The target is a GIY-YIG domain-containing protein from an Omnitrophica bacterium; the sequence shown may be just one domain of it.

Target sequence: MASLNMQGPYVLVPDKIDEVVPAKTPGNYAIGYVADSDFIVRYVGRASTDLNRELKGMVYRLSDCLFFKFSMAKSSKEAFKKECINYHDFGGNTQLKNTGHPVRRNGEEDWKCPCCDV

Starting nanobody (VHH): QVQLQESGGGLVQPGGSLRLSCAASGSVDNIESIGWYRQAPGKQREQVATIIGKTHIVYADSVKGRFTISRDNAKNTVYLQMNSLKPEDTAVYYCNAFWRDSSGRLRDSWGQGTQVTVSS

Modelled complex:
Amino acid sequence: MASLNMQGPYVLVPDKIDEVVPAKTPGNYAIGYVADSDFIVRYVGRASTDLNRELKGMVYRLSDCLFFKFSMAKSSKEAFKKECINYHDFGGNTQLKNTGHPVRRNGEEDWKCPCCDV
Amino acid sequence: QVQLQESGGGLVQPGGSLRLSCAASGSVDNIESIGWYRQAPGKQREQVATIIGKTHIVYADSVKGRFTISRDNAKNTVYLQMNSLKPEDTAVYYCNAFWRDSSGRLRDSWGQGTQVTVSS
């Protein structure tokens, strides 16, 4: 059984994000809905520098997904690794709303996904 | 521990209006979101309009500008004003709430649904 190891779920709105999510920290998030008290993951992501800001950018992006979970990461590299694990654990782009595998940004070209050769 | 009761559905001609009501009872102070979903025959249930937290509102793209959600906190009642109704709005409309139980776990509640039919 796949696990996010994250805090939540919380309603995905700016006020709740400010209440529970620290600014200026790298981290991971999942966005989804709740059915029968279970959080159903529909999108996964990471923040390299500011998880609070990244989550605010996701507000209203997924109209059927009103809740989020999050976790802080020790570094942007650890956030990339966790995003990859979450992406694969929850079915990749065949089951998630993510359009593809987590991408590497500038300066991250040698980071490896722990789950695949991408 | 949150109970929801819908009312206001019915048969209406295209271009017409209806107002749905959802009365909430029980642990209403613990509600974190409340709103409306709909399900047409053979389709998945879809979010229509939801009040999240204190004042944030989300509408489905297909109803923006035609539907308005509002709340009367004194009556613990949420309304969906549906204007300019189209045949594709035909569905069972469900009230839904997410609320926190005494252990802090997020729970969902659904009403029985009310039928809206838009037909000539």
């Amino acid at each position: 059984m796949a696990s996010l190891n994250m805090q939540g779920p919380y309603v995905l709105v700016p006020d709740k994000i400010d209440e529970v999510v620290p600014a200026k920290t790298p981290g991971n998030y999942a966005i989804g809905y709740v059915a029968d008290s279970d959080f159903i993951v529909r999108y996964v992501g990471r923040a390299s520098t500011d998880l609070n800001r990244e989550l605010k950018g996701m507000v209203y992006r997924l109209s059927d997904c009103l809740f989020f979970k999050f976790s802080m990461a020790k570094s942007s590299k650890e956030a990339f690794k966790k995003e990859c694990i979450n992406y694969h654990d929850f079915g990749g782009n065949t089951q998630l709303k993510n359009t593809g595998h987590p991408v590497r940004r500038n300066g991250e070209e040698d980071w490896k996904c722990p789950c695949c050769d991408v | 521990q949150v109970q929801l009761q819908e009312s206001g559905g019915g048969l209406v001609q295209p271009g017409g209006s209806l107002r749905l009501s959802c009365a909430a009872s029980g642990s209403v102070d613990n509600i974190e979101s409340i709103g409306w979903y709909r399900q047409a025959p053979g389709k998945q249930r879809e979010q229509v309009a939801t009040i999240i937290g204190k004042t944030h509102i989300v509408y489905a793209d297909s109803v923006k500008g035609r539907f308005t959600i509002s709340r009367d906190n004194a009556k613990n009642t949420v309304y969906l004003q549906m204007n300019s109704l189209k045949p594709e709005d035909t569905a069972v409309y469900y009230c839904n709430a997410f609320w926190r139980d005494s252990s802090g776990r997020l729970r969902d509640s659904w009403g029985q649904g009310t039928q809206v039919t838009v037909s000539s």

The site combines a loop running from P9 to V13, strand residues V34, L66 and F67, and a stretch around V59, Y60 and S63. It is largely hydrophobic, with a few charged residues such as K16. Numbering is sequential along each chain and follows no antibody scheme.

At the start, the binder's CDR2 residues T50, I52 and V58 surround the target's L66, while its H56 lies against the target's V13 and P14 and hydrogen-bonds to Y60. From CDR3, F98 meets the target's V34 and F67, L106 meets P9 and F67, and R100 hydrogen-bonds to the P9 backbone. All structures and binding outcomes here are computer predictions, not measurements.

## Mutant 1: R105N/L106G/D108L

R105N/L106G/D108L ranks far lower than the starting design and yields no reliable pose. Of the three original CDR3 residues, only L106 makes substantial contact, with the target's P9 and F67. Glycine removes that hydrophobic side chain, a likely cause, though the swaps cannot be separated.

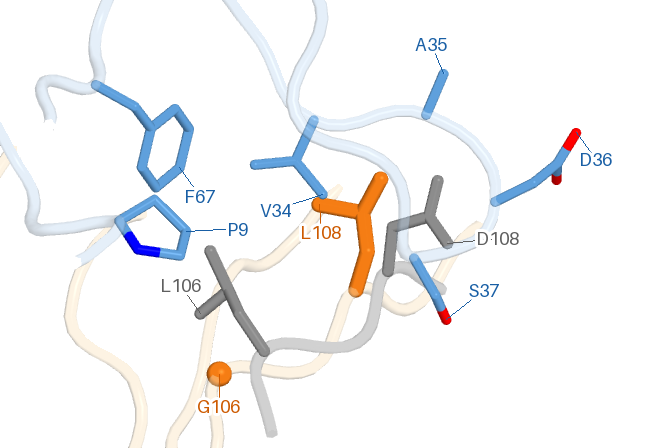
D108L and L106G near target P9, D36, S37 and F67, with old side chains gray, new ones orange and target residues blue. Dashes in these pictures mark polar contacts in a single prediction; the text follows the consensus of the predictions, so the two can differ.

## Mutant 2: H56F/R105K/R107T

H56F/R105K/R107T ranks about level with the start and is not kept. Phenylalanine gives up the hydrogen bond to the target's Y60 but rests against V13, P14, V59 and Y60, so wider packing may compensate. Binder positions 105 and 107 at most graze the target's S37.

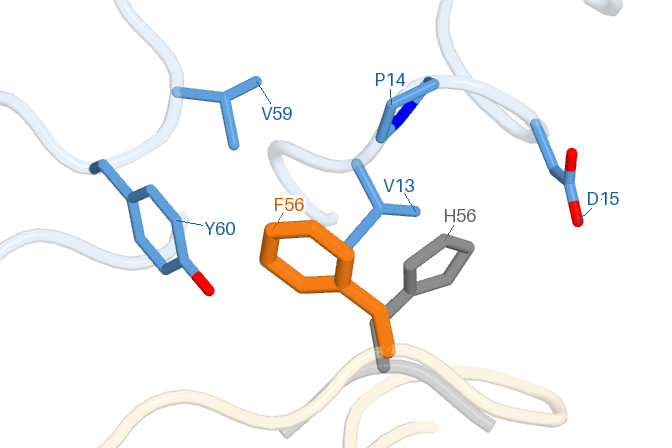
H56F with target V13, P14, V59 and Y60.

## Mutant 3: E32D/I57H

With E32D/I57H the ranking hardly moves, and the starting design stays. The binder's shorter D32 settles against the target's V11, but its I52 loses that same partner, perhaps an even trade. Binder position 57 gives up only a faint contact with the target's Y60.

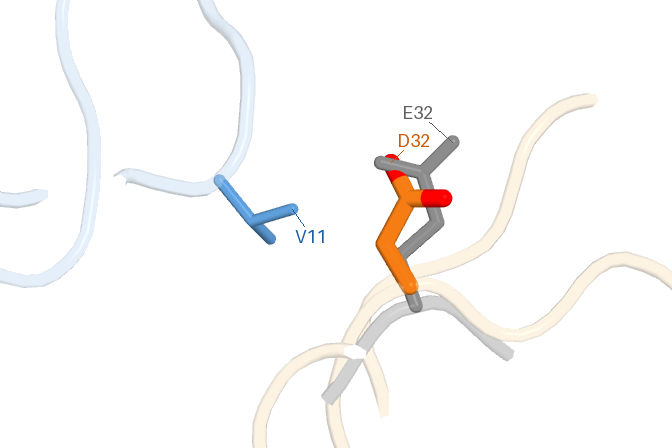
E32D beside target V11.

## Mutant 4: S33E/F98I

S33E/F98I underperforms the start in silico and cannot be placed with confidence. Isoleucine removes the aromatic ring that lies against the target's V34 and F67, while glutamate brings a charge to where a small serine just reaches F67. Either could disturb this nonpolar patch.

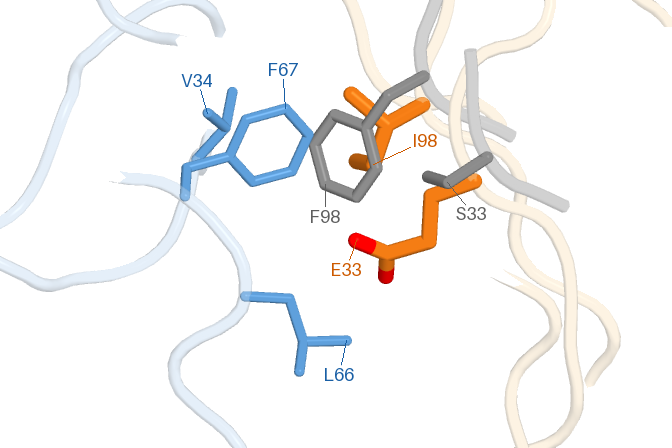
F98I and S33E with target V34, L66 and F67.

## Mutant 5: I52V/D108E

I52V/D108E outperforms the start in silico and becomes the best design so far, so both swaps carry forward. Valine, one carbon smaller, keeps isoleucine's contacts with the target's V11, V13 and L66. The binder's D108 brushes the target's D36 and S37, whereas E108 has no lasting contact. A better fit at 52 or less repulsion from D36 is plausible, but the contacts do not settle it.

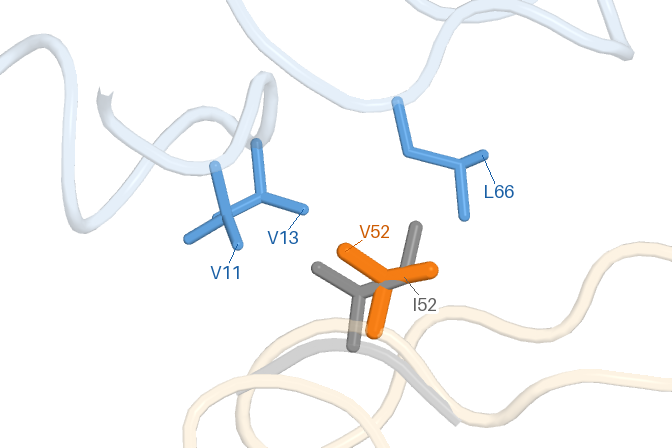
I52V among target V11, V13 and L66.

## Mutant 6: S33E/L106Y

S33E/L106Y falls far below the best design so far, with no trustworthy pose. The binder's L106 sits against the target's F67, where a bulkier tyrosine may not fit. Glutamate at binder position 33 now appears in two lower-ranking mutants, so its charge is also suspect.

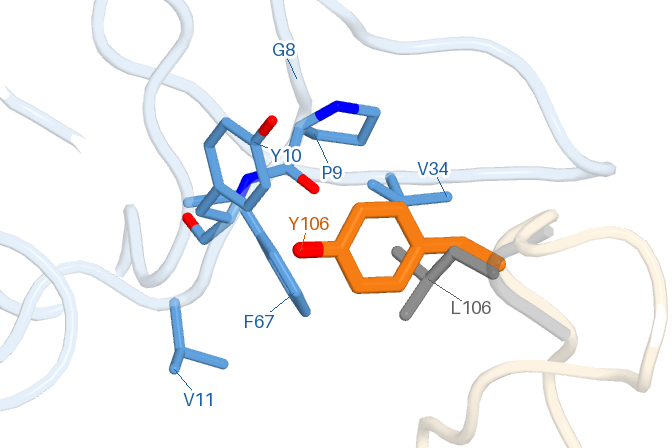
L106Y laid onto the earlier design's pose, with target P9, V11, V34 and F67.

## Mutant 7: S33N/R100L

The pair S33N/R100L ranks lower and is dropped. Leucine loses the hydrogen bond from the binder's R100 to the target's P9 backbone, and asparagine only skims the target's V11, L66 and F67. A new salt bridge between the binder's E32 and the target's K16 apparently cannot make up the difference.

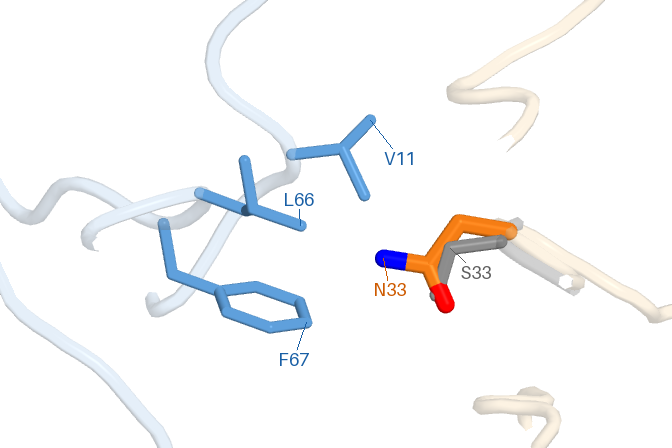
S33N near target V11, L66 and F67.

## Mutant 8: V28I/H56R/F98Y

V28I/H56R/F98Y roughly ties with the best design so far and is not adopted. The binder's R56 hydrogen-bonds to the target backbone at L12 and V59, giving up histidine's bond to Y60 and contact with P14. Its Y98 preserves the ring packing and adds a bond to the target's V34 backbone, while I28 makes no steady contact. Extra hydrogen bonds need not pay, since polar groups must shed water to form them.

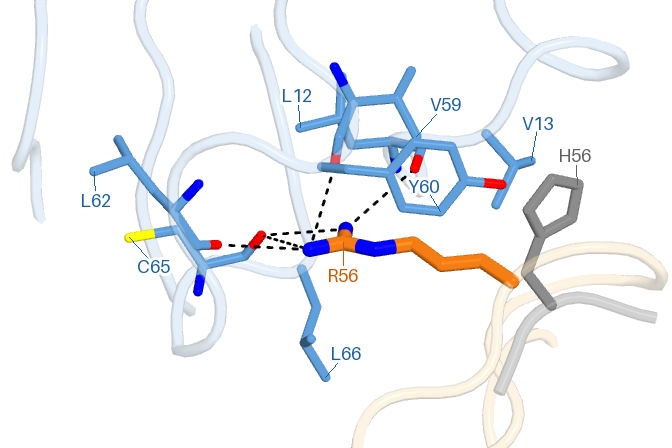
H56R with target L12, V13, V59 and Y60.

## Mutant 9: H56N/V58L/F98W

H56N/V58L/F98W underperforms by a wide margin in silico, and no dependable pose emerges. Three contact residues change together. Asparagine may be too short to span the target's V13, P14 and Y60, leucine may crowd S63, and tryptophan may be too large beside V34 and F67.

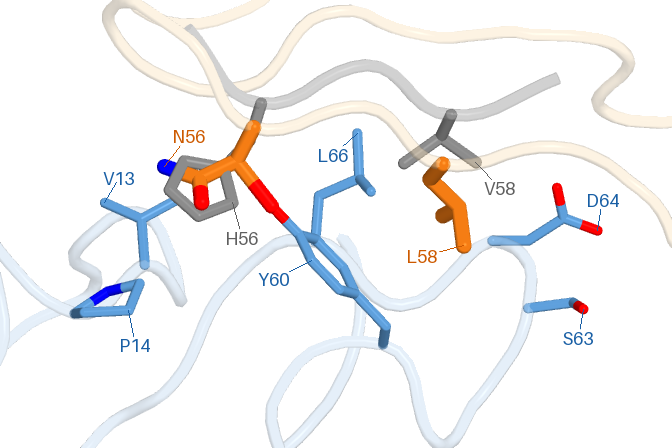
H56N and V58L with target V13, P14, Y60 and S63.

## Mutant 10: E32S/R100Q/L106I

A large drop in rank follows E32S/R100Q/L106I. Serine contacts the target's V11 and isoleucine reaches V34 as well as F67, but glutamine fails to keep the bond to the P9 backbone. Elsewhere, the binder's V52 loses the target's V11 and its H56 loses V13, suggesting that the disturbance spreads to CDR2.

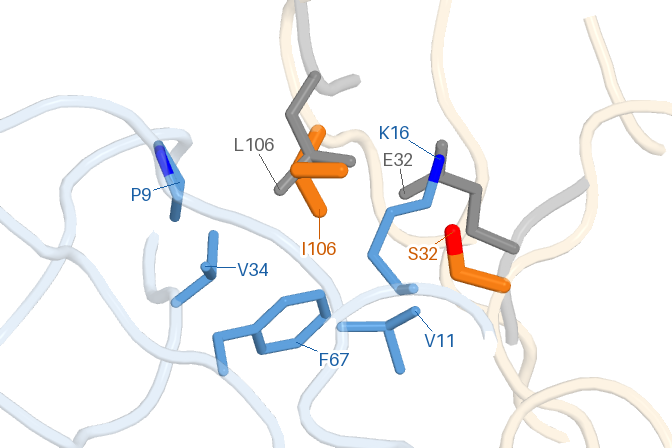
L106I and E32S with target P9, V11, V34 and F67.

## Mutant 11: S33A/V52T

S33A/V52T leaves the ranking about where it is, and neither swap is kept. Alanine, like serine, has no steady partner. Threonine resembles valine in shape but is more polar, and it holds the target's L66 while losing V11 and V13. The contacts do not explain why this costs so little.

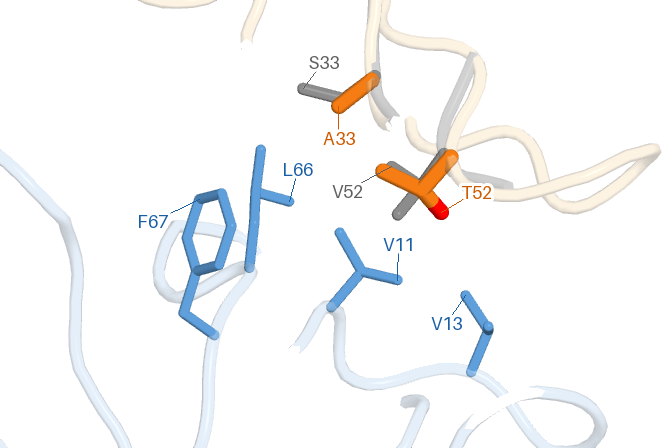
V52T and S33A with target V11, V13, L66 and F67.

## Mutant 12: S33A/R100Y/E108Q

S33A/R100Y/E108Q performs on a par with the best design so far in silico, without replacing it. Tyrosine keeps the hydrogen bond to the target's P9 backbone that leucine and glutamine lose, hinting that this bond matters more than arginine's charge. The binder's Q108 only grazes the target's V34, A35 and D36.

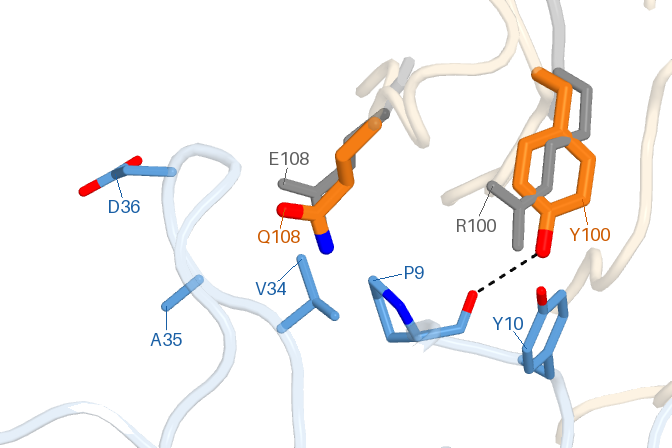
R100Y and E108Q with target P9, V34, A35 and D36.

## Mutant 13: S33P/T50A/F98K

S33P/T50A/F98K ranks lower. Proline gains contact with the target's L66 and F67, but alanine nearly lets go of L66, and lysine puts a charged chain in place of a ring against V34 and F67. The binder's E32 now meets the target's V11, and its E108 bonds to the backbone of the target's D36, bringing two negative charges close. Poorly placed charge may outweigh the added contacts.

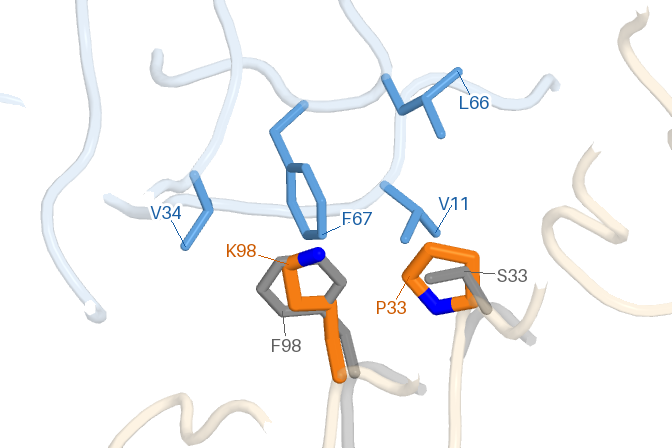
F98K and S33P with target V11, V34, L66 and F67.

## Mutant 14: S33R/V58A/F98I

In silico, S33R/V58A/F98I underperforms heavily and has no convincing pose. The binder again loses its ring against the target's V34 and F67, alanine trims the side chain that meets S63, and binder position 33 becomes large and charged. Any of these could contribute.

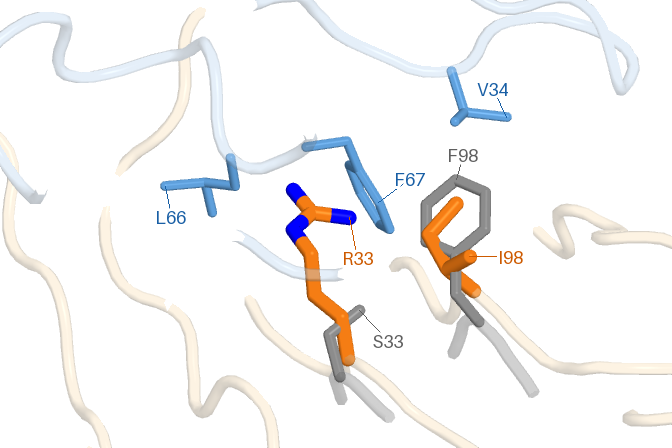
F98I and S33R with target V34, L66 and F67.

## Mutant 15: E32R/V58I

E32R/V58I ranks far lower, and its placement is uncertain. The binder's E32 lies at the edge of the target's V11 and K16, so arginine could be repelled by that lysine. Isoleucine adds just one carbon beside the target's S63, yet all three replacements of the binder's V58 accompany large drops, which may signal a tight size requirement.

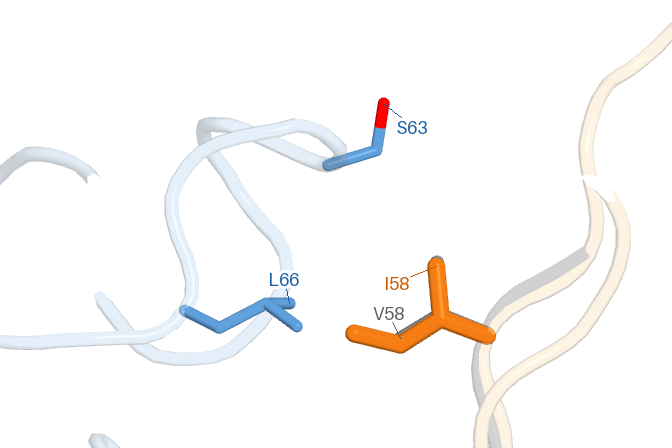
V58I laid onto the earlier design's pose, with target S63 and L66.

## Mutant 16: H56K/I57L/W99Y

H56K/I57L/W99Y ranks higher and becomes the best design so far, with all three swaps retained. Lysine trades histidine's bond to the target's Y60 and contact with P14 for backbone hydrogen bonds at L12 and V59, its carbon chain lying along V13, V59 and Y60. Binder positions 57 and 99 have no steady contact before or after.

Lysine is the tempting explanation, but arginine makes the same contacts in mutant 8 without a gain. The accompanying swaps in either mutant may matter, so lysine alone cannot take the credit.

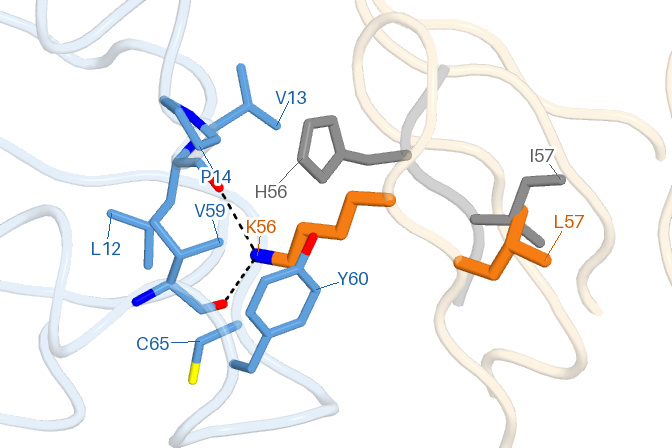
H56K and I57L with target L12, V13, V59 and Y60.

## Mutant 17: N30G/I31L

N30G/I31L makes little difference to the ranking and is not kept. Neither CDR1 position holds a steady contact with the target, before or after, which fits the neutral result.

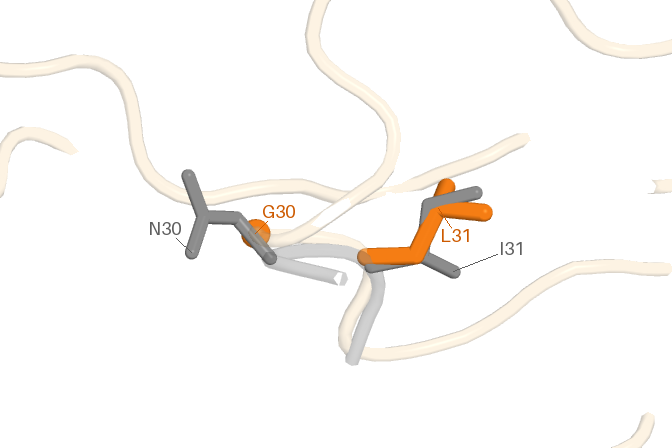
N30G and I31L, with no target residue close enough to draw.

## What the target wants

The best design overall is mutant 16, which carries I52V/H56K/I57L/W99Y/D108E. It ranks far higher than the start, and its predicted interface is moderately confident.

Final sequence: QVQLQESGGGLVQPGGSLRLSCAASGSVDNIESIGWYRQAPGKQREQVATIVGKTKLVYADSVKGRFTISRDNAKNTVYLQMNSLKPEDTAVYYCNAFYRDSSGRLRESWGQGTQVTVSS

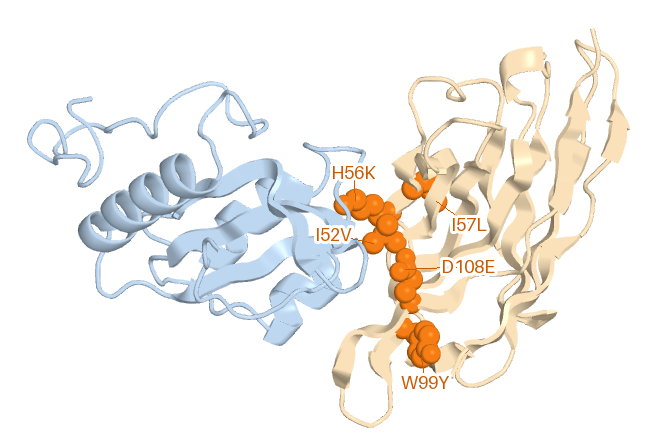
The final complex, with the target pale blue, the binder pale orange and side chains that differ from the start as orange spheres.

In the binder's CDR2, the predictions favor a compact branched residue at 52, with valine covering the target's V11, V13 and L66. At 56 they favor a long side chain such as lysine, which can lie on hydrophobic surface and donate hydrogen bonds to the target's L12 and V59 backbone. Valine is the safest choice at 58, beside the target's S63.

In CDR3, they favor a single aromatic ring at 98 against the target's V34 and F67, a donor at 100 that reaches the P9 backbone (arginine or tyrosine), and leucine at 106 against F67.

They disfavor binders with anything larger than serine or alanine at 33, a replacement at 58 or 106, a nonaromatic or oversized residue at 98, a lost hydrogen bond at 100, or a positive charge at 32 near the target's K16. Every mutant combines several swaps, so each of these preferences remains an inference.